User: The target is a TadE-like domain-containing protein from Catenulispora.

Target sequence: MPLVVFVLMLIIQAGAYYHAQQVAKMAADRAVAVARTEYGTAGFGQVQADRVLKVVGDGSLSDARVNVTRASNEVTVALHANAPHFVPFWPTTISVVSSGPVEAFDEGGHRG

Starting minibinder: NAAIKKIKQFIKMIKMKIKYAEKRIEKLEKRLEELREEGEEEEAEEVAEEIMQLIQLLKVMKFDYSLAAIALKIAEEEEEKEKEKEKKEKQ

Modelled complex:
């Protein structure tokens, strides 16, 4: 196999890996957007992430696992998956973390 | 040979995903118009953000496709050169 073809396969692998990371980022960001709303839940975030992965991520990611955590002030979404690979030594694991503040209206504007 | 096969397989996969993303964007654009006509501005904004993310993803996929197409052409030309060289060496 000529060196030129091998280098081209590495470039394609990098592109595929980058694409998979962008899909994962999109899924995590959309999950945060839903889970951080005033009436949002970790479960709503989970459903949204799963929908994005099903619609956009099919074939670009495998074994995707999404963990959504809604704390009092912050939502965190961690997504782990595998990207397709052309070369045996290229890392296939993808990990993305996205977070955002929980939306809250200031209703406690009491005197003081 | 194996490299050419893998590149062709990647091209097939990415072309399908490009088509899917374009169709999804079209669907969401129609839904966005409907939501704005109904005055559902909060839901419309969420749909608009999804469209923007899909457009960014589409740009990345089209760039990857272009690179893979170039890589395939070069790999096929290299294979043809090797076959011609082998023919000339066999007397």
């Amino acid at each position: 196999m000529p060196l030129v073809v091998f280098v081209l396969m590495l470039i394609i692998q990098a592109g595929a890996y980058y694409h998979a990371q962008q899909v994962a980022k999109m899924a995590a960001d959309r999950a945060v957007a839903v889970a951080r709303t005033e009436y949002g839940t970790a479960g709503f975030g989970q459903v949204q992430a799963d929908r994005v992965l099903k619609v956009v991520g099919d074939g670009s990611l495998s074994d995707a696992r999404v963990n959504v955590t809604r704390a009092s002030n912050e939502v965190t979404v961690a997504l782990h998956a595998n990207a397709p690979h052309f070369v045996p030594f290229w890392p296939t694991t993808i990990s993305v973390v996205s977070s955002g503040p929980v939306e809250a209206f200031d209703e406690g504007g009491h005197r003081g | 040979n194996a490299a050419i096969k893998k590149i062709k397989q990647f091209i097939k996969m990415i072309k399908m995903k490009i088509k899917y993303a374009e169709k999804r964007i079209e669907k969401l654009e129609k839904r966005l118009e409907e939501l704005r006509e109904e005055g559902e501005e909060e839901e419309a904004e969420e749909v608009a953000e999804e469209i923007m993310q899909l457009i960014q993803l589409l740009k990345v996929m089209k760039f990857d496709y272009s690179l893979a197409a170039i890589a395939l052409k070069i790999a096929e030309e290299e294979e043809e050169k090797e076959k011609e060289k082998e023919k000339k060496e066999k007397q």

All structures and changes in binding here are predictions from a computational model, not measurements. What does E50D do to the binder?

Advisor: Predicted binding is weaker. E50, on the binder's second helix, rests against the target's M26, whereas the aspartate mutant cannot be docked with confidence. Aspartate keeps the charge but is one methylene shorter, so reach may matter here. The starting sequence remains the working design.

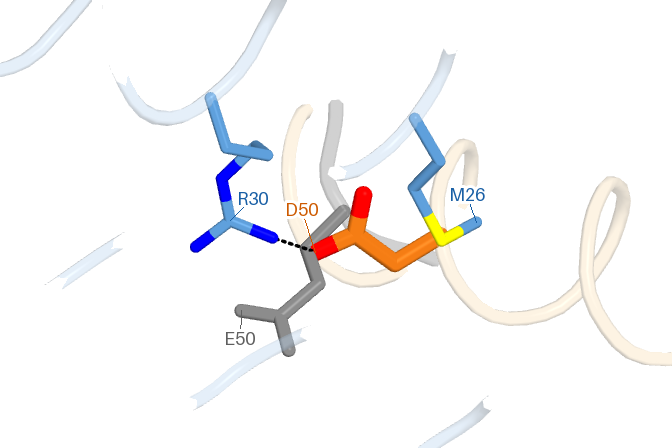
E50D beside the target's M26 and R30, with the old side chain gray, the new one orange and target residues blue. Each close-up shows one of several predicted models, with close polar atoms joined by dashes; only those that persist from model to model count as bonds in the text.

User: What about M13Q, on the first helix?

Advisor: This mutant scores above the start and becomes the working design. M13 only grazes the target's G59, and Q13 has no lasting contact. Elsewhere, binder V60 and L67 pick up the target's G15 and I12, while K6 leaves target F86 and K17 loses its hydrogen bond to the backbone of target V56. These shifts offer no clear explanation.

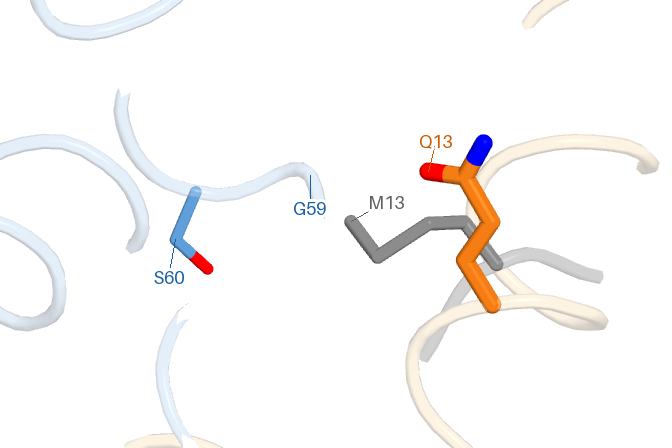
M13Q near the target's G59 and S60.

User: How does E49L fare?

Advisor: It is expected to reduce affinity and is dropped. E49, on the second helix, only brushes the target's R30, yet leucine leaves the binder's placement uncertain. A negative charge near that arginine may be useful even without close contact.

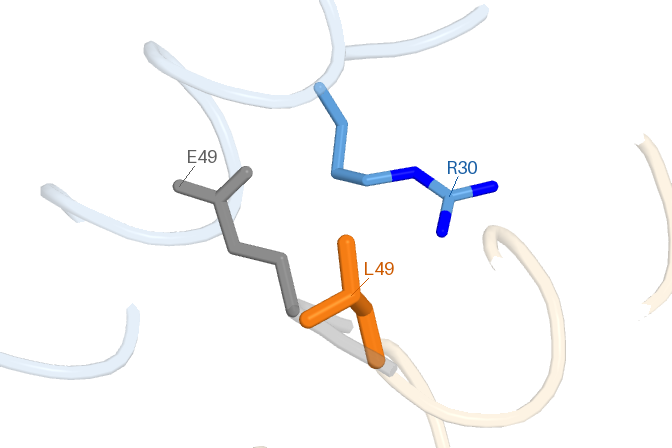
E49L with the target's R30.

User: And F10Q?

Advisor: The predicted loss is large, so F10 stays. Its ring, on the first helix, lies against the target's I12 and F86, and no reliable complex emerges with glutamine. A smaller, polar side chain is probably a poor cover for this hydrophobic patch.

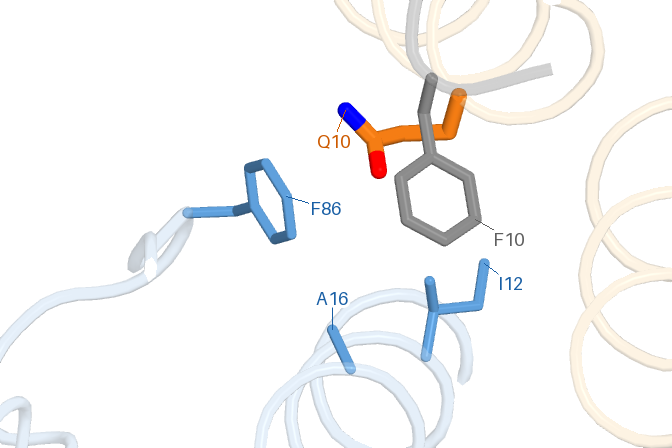
F10Q among the target's I12, A16 and F86.

User: What happens with F10Y?

Advisor: Predicted affinity is far higher, and Y10 joins the working design. The ring still meets the target's F86, trades I12 for A16, and now hydrogen-bonds to H19. Tyrosine plausibly suits the site because it keeps an aromatic face while offering a hydroxyl to the histidine.

Binder A3 also gains target M9, and K6 regains target F86 and bonds to the backbone of H85. On the second helix, Q53, L57 and V60 give up contacts with the target's D29, H19 and G15, respectively.

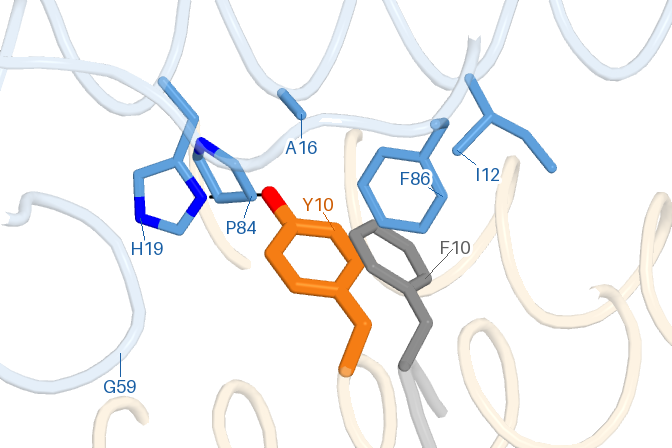
F10Y with the target's I12, A16, H19 and F86.

User: With Y10 in place, what does E50D do?

Advisor: It scores far below the working design and is set aside. E50 now lies along the target's R30 and forms a salt bridge with it, while the aspartate version again has no dependable binding mode. The same charge on a shorter arm seems insufficient.

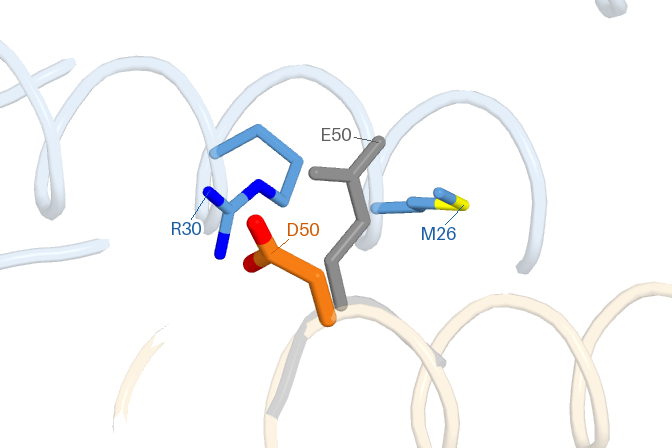
E50D laid onto the earlier design's pose, with the target's M26 and R30.

User: How about K6Q?

Advisor: Predicted binding is weaker, so K6 is kept. At this first-helix position, both side chains touch the target's F86 and hydrogen-bond to the backbone of H85, so local contacts don't explain the result. Farther away, binder D64 loses its hydrogen bond to target H19, although E42 also moves away from the like-charged target E103.

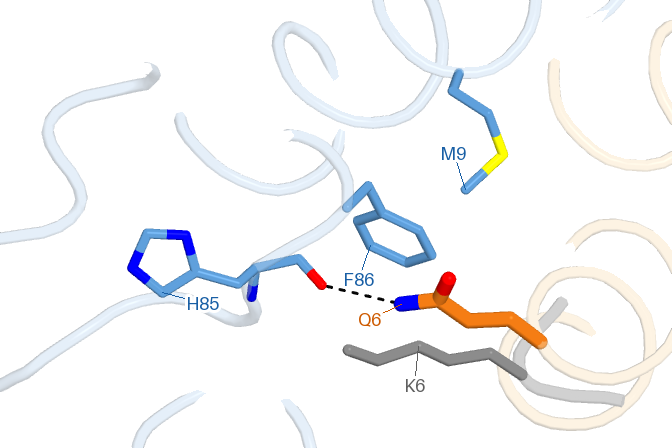
K6Q beside the target's M9, H85 and F86.

User: What if E50Y, Q53Y and L67W are made together?

Advisor: The combination is expected to reduce affinity sharply and is not retained. These second-helix positions had supplied E50's salt bridge to target R30, Q53's contact with target M26 and L67's with target I11. With aromatics at all three, the model finds no convincing fit. Lost charge or added bulk could be responsible, but no single substitution can be blamed.

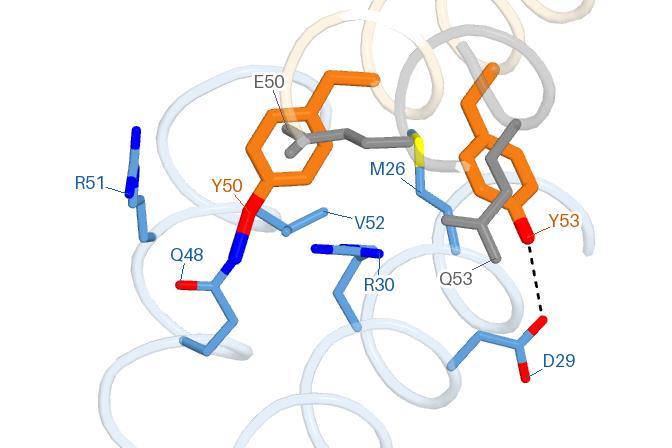
E50Y and Q53Y with the target's M26, D29, R30 and R51.

User: And E50D, L57Q and E78F as a set?

Advisor: This mutant scores far below the working design, which stays unchanged. Binder L57 had nestled against the target's Q22, V23 and V56, whereas E78 had no consistent partner. The new complex is too uncertain to read. E50D alone already gives a large predicted loss, so the effects of the other substitutions cannot be separated.

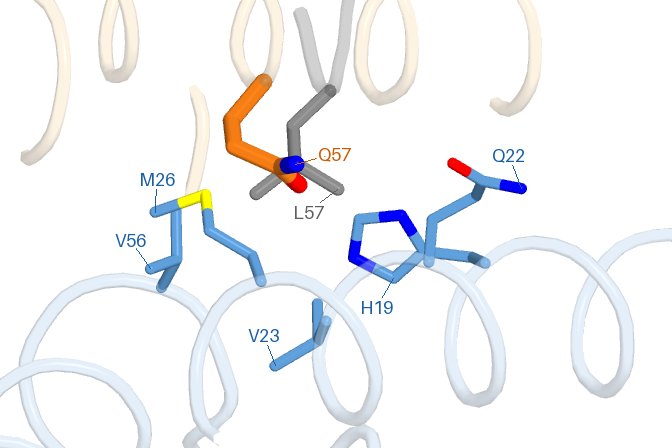
L57Q among the target's Q22, V23, M26 and V56.

User: What does E49Y do?

Advisor: Predicted affinity is much lower, and E49 stays. Glutamate's glancing contact with target R30 gives way to a tyrosine hydrogen bond with target D29. Binder Q53 also bonds to D29, and D64 touches target G15, but Y10 and D64 both lose their hydrogen bonds to target H19. Like leucine, tyrosine removes the acid near R30, which may be their shared drawback.

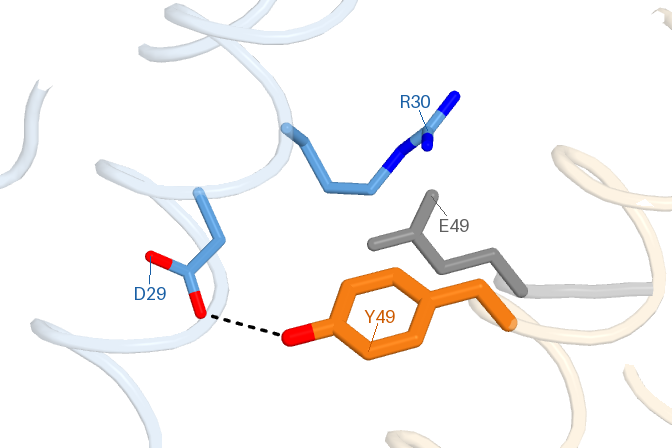
E49Y next to the target's D29 and R30.

User: How does V60L compare?

Advisor: It brings a predicted loss and is left out. Either residue, midway along the second helix, contacts the target's Y18, H19 and Q22. Binder K6 gains target M9 and E49 gains a salt bridge to target R30, but Y10's bond to target H19 and K17's hold on target D58 disappear. The larger leucine may nudge the first helix out of position.

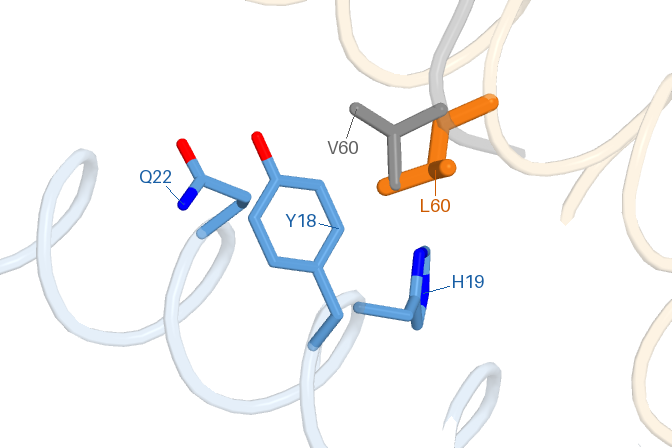
V60L against the target's Y18, H19 and Q22.

User: What about D64M?

Advisor: Predicted binding is weaker, so the aspartate remains. D64, on the second helix, touches and hydrogen-bonds to target H19, whereas methionine lies against target I12 and G15. Binder L57 gains contact with H19, but Y10 loses its bond to it, I7 leaves target I12, and E50's salt bridge to target R30 breaks. Hydrophobic contact apparently cannot replace the polar pairing here.

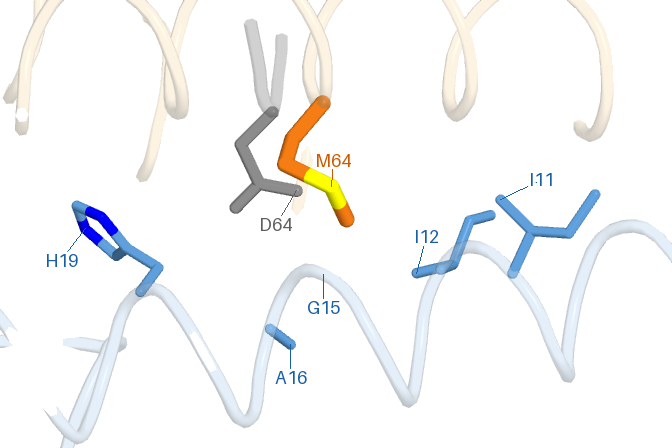
D64M with the target's I12, G15 and H19.

User: And L67M on its own?

Advisor: There is a large predicted loss, and L67 is kept. Both residues rest on the target's I11, so that contact says little. Among the shifts elsewhere, binder D64 picks up target G15, and both it and Y10 stop hydrogen-bonding to target H19. Leucine's compact, branched shape may seat the helix better than flexible methionine does.

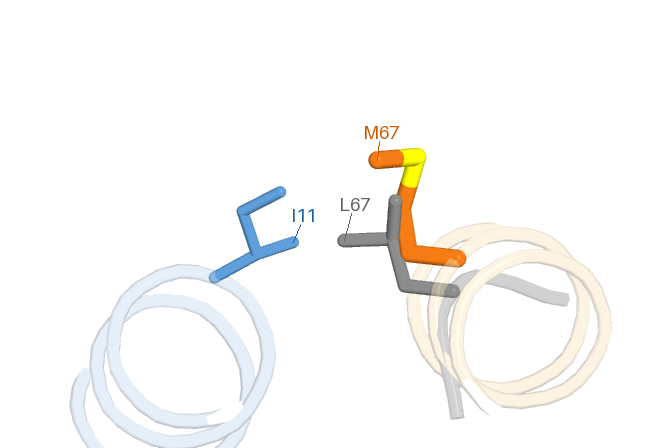
L67M beside the target's I11.

User: What does E46I change?

Advisor: It is expected to enhance affinity and enters the working design. E46, early in the second helix, sits close to the target's E103, another negative charge. Isoleucine removes that pairing, and a backbone hydrogen bond links the position to target R30. The salt bridge to R30 also passes from binder E50 to E49. Relief of repulsion is a likely reason for the gain.

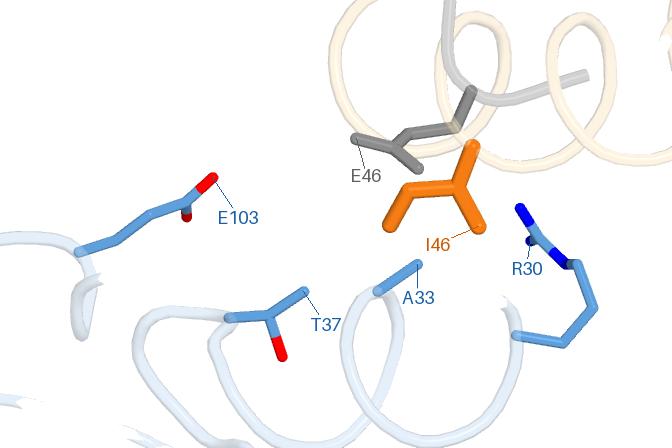
E46I with the target's R30, A33, T37 and E103.

User: How does M61N fare?

Advisor: Predicted affinity is far lower, so M61 stays. Methionine, on the second helix, leans on the target's H19. Asparagine still touches H19 and adds a hydrogen bond, while binder V60 loses target Q22. The contacts hardly account for so large a change, though burying a polar amide may cost more than the bond returns.

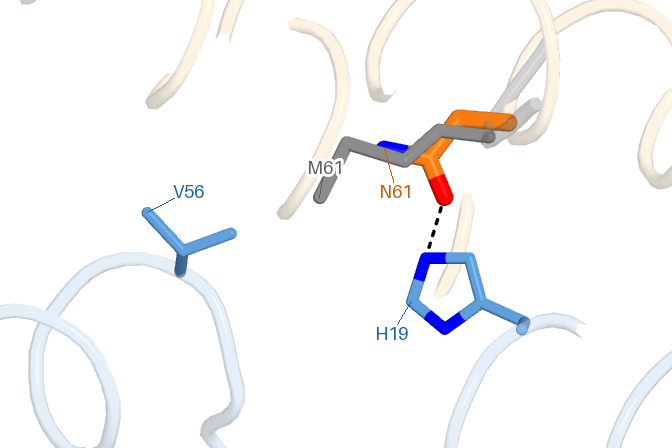
M61N near the target's H19 and V56.

User: What about L54E?

Advisor: The mutant scores below the working design and is discarded. L54, on the second helix, sits against the target's M26, while glutamate merely skims M26, R30 and V56. Binder I46 and E49 also lose their bonds to target R30. Even with an arginine nearby, this spot seems to prefer a nonpolar side chain.

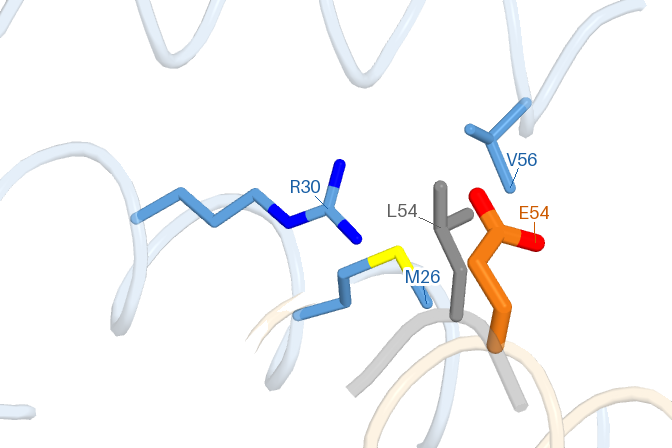
L54E among the target's M26, R30 and V56.

User: What happens with I4L, M16R and K17R together?

Advisor: Predicted binding is stronger, and all three first-helix substitutions join the working design. Position 4 has no regular target contact before or after. Neither did M16, but R16 forms a salt bridge with target D58.

K17 touched target V56 and hydrogen-bonded to S60 and the backbone of D58. R17 instead lies against target H19, D58 and S60 and bonds to the backbone of G57 and D58. Contact with target V56 also passes from binder L57 to L54. Arginine's broad, hydrogen-donating tip plausibly suits this acidic loop, but no substitution is isolated, so the credit belongs to the set.

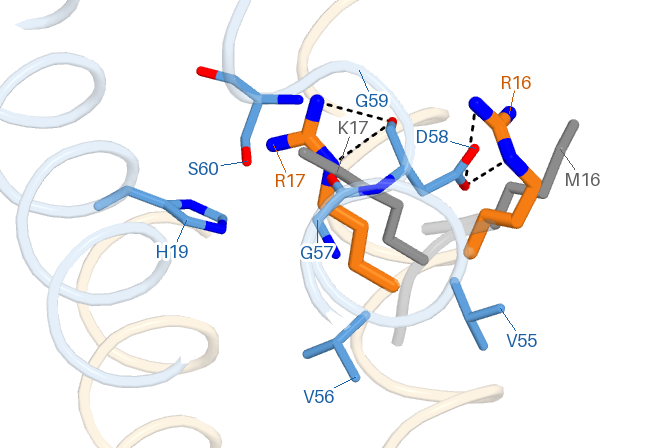
K17R and M16R with the target's H19, G57, D58 and S60.

User: And L57A?

Advisor: It is expected to reduce affinity greatly and is not adopted. Binder L57 fits against the target's Q22 and V23, and with alanine there is no trustworthy docked structure. A methyl group probably leaves a gap in the middle of the interface.

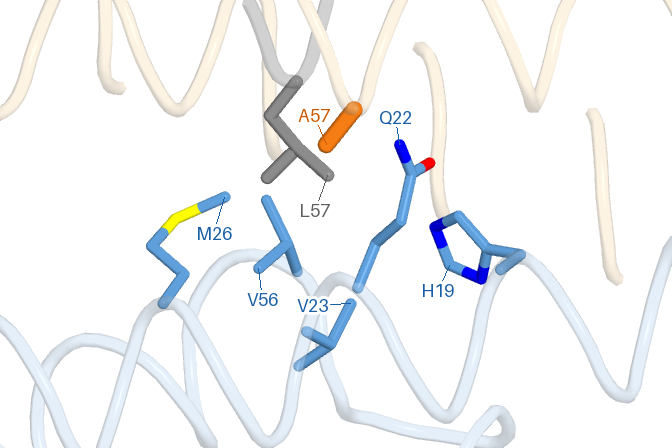
L57A with the target's H19, Q22, V23 and M26.

User: What does V60L do in this background?

Advisor: Predicted affinity is again lower, so valine stays. Both side chains touch the target's Y18 and Q22. Binder R17 and L57 gain target V56 as L54 loses it, and Q53 bonds to target D29. However, Y10's hydrogen bond to target H19 and R17's to the backbone of target G57 are lost. As before, extra bulk here appears to unsettle the first helix.

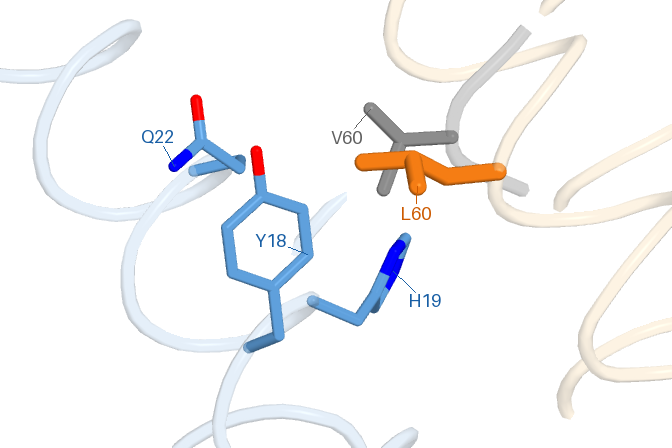
V60L alongside the target's Y18, H19 and Q22.

User: Which design is best overall?

Advisor: The working design carrying I4L, F10Y, M13Q, M16R, K17R and E46I. It scores far above the start, and its interface is predicted with confidence.

Final sequence: NAALKKIKQYIKQIKRRIKYAEKRIEKLEKRLEELREEGEEEEAEIVAEEIMQLIQLLKVMKFDYSLAAIALKIAEEEEEKEKEKEKKEKQ

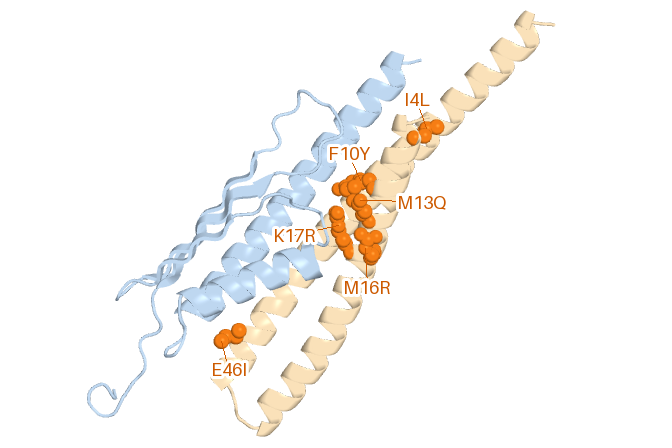
The whole final complex, with the target pale blue, the binder pale orange and side chains that differ from the start as orange spheres.

User: What does this target want from a binder?

Advisor: The predictions favor two helices that combine hydrophobic packing with polar bonds around the target's H19. Binder position 10 does best with tyrosine, which covers target I12, A16 and F86 and hydrogen-bonds to H19, as binder D64 also does. Every mutant seen to lose Y10's bond scores lower.

Along the binder's second helix, they favor leucine at 54 against target M26 and V56, at 57 against Q22 and V23, and at 67 against I11, with a small valine at 60 and methionine at 61 beside target Y18 and H19, respectively.

Around this core, they favor glutamates at binder 49 and 50 near target R30 and R51, an uncharged residue at 46 near target E103, lysine over glutamine at 6, and glutamine over methionine at 13. Arginines at 16 and 17 facing the target's D58 loop are supported only as a set with L4.

They argue against shortening binder E50 or L57, enlarging V60, placing methionine at 64 or 67, and putting glutamine at 10, glutamate at 54 or asparagine at 61. An added hydrogen bond, as with Y49 or N61, is not by itself enough for a predicted gain.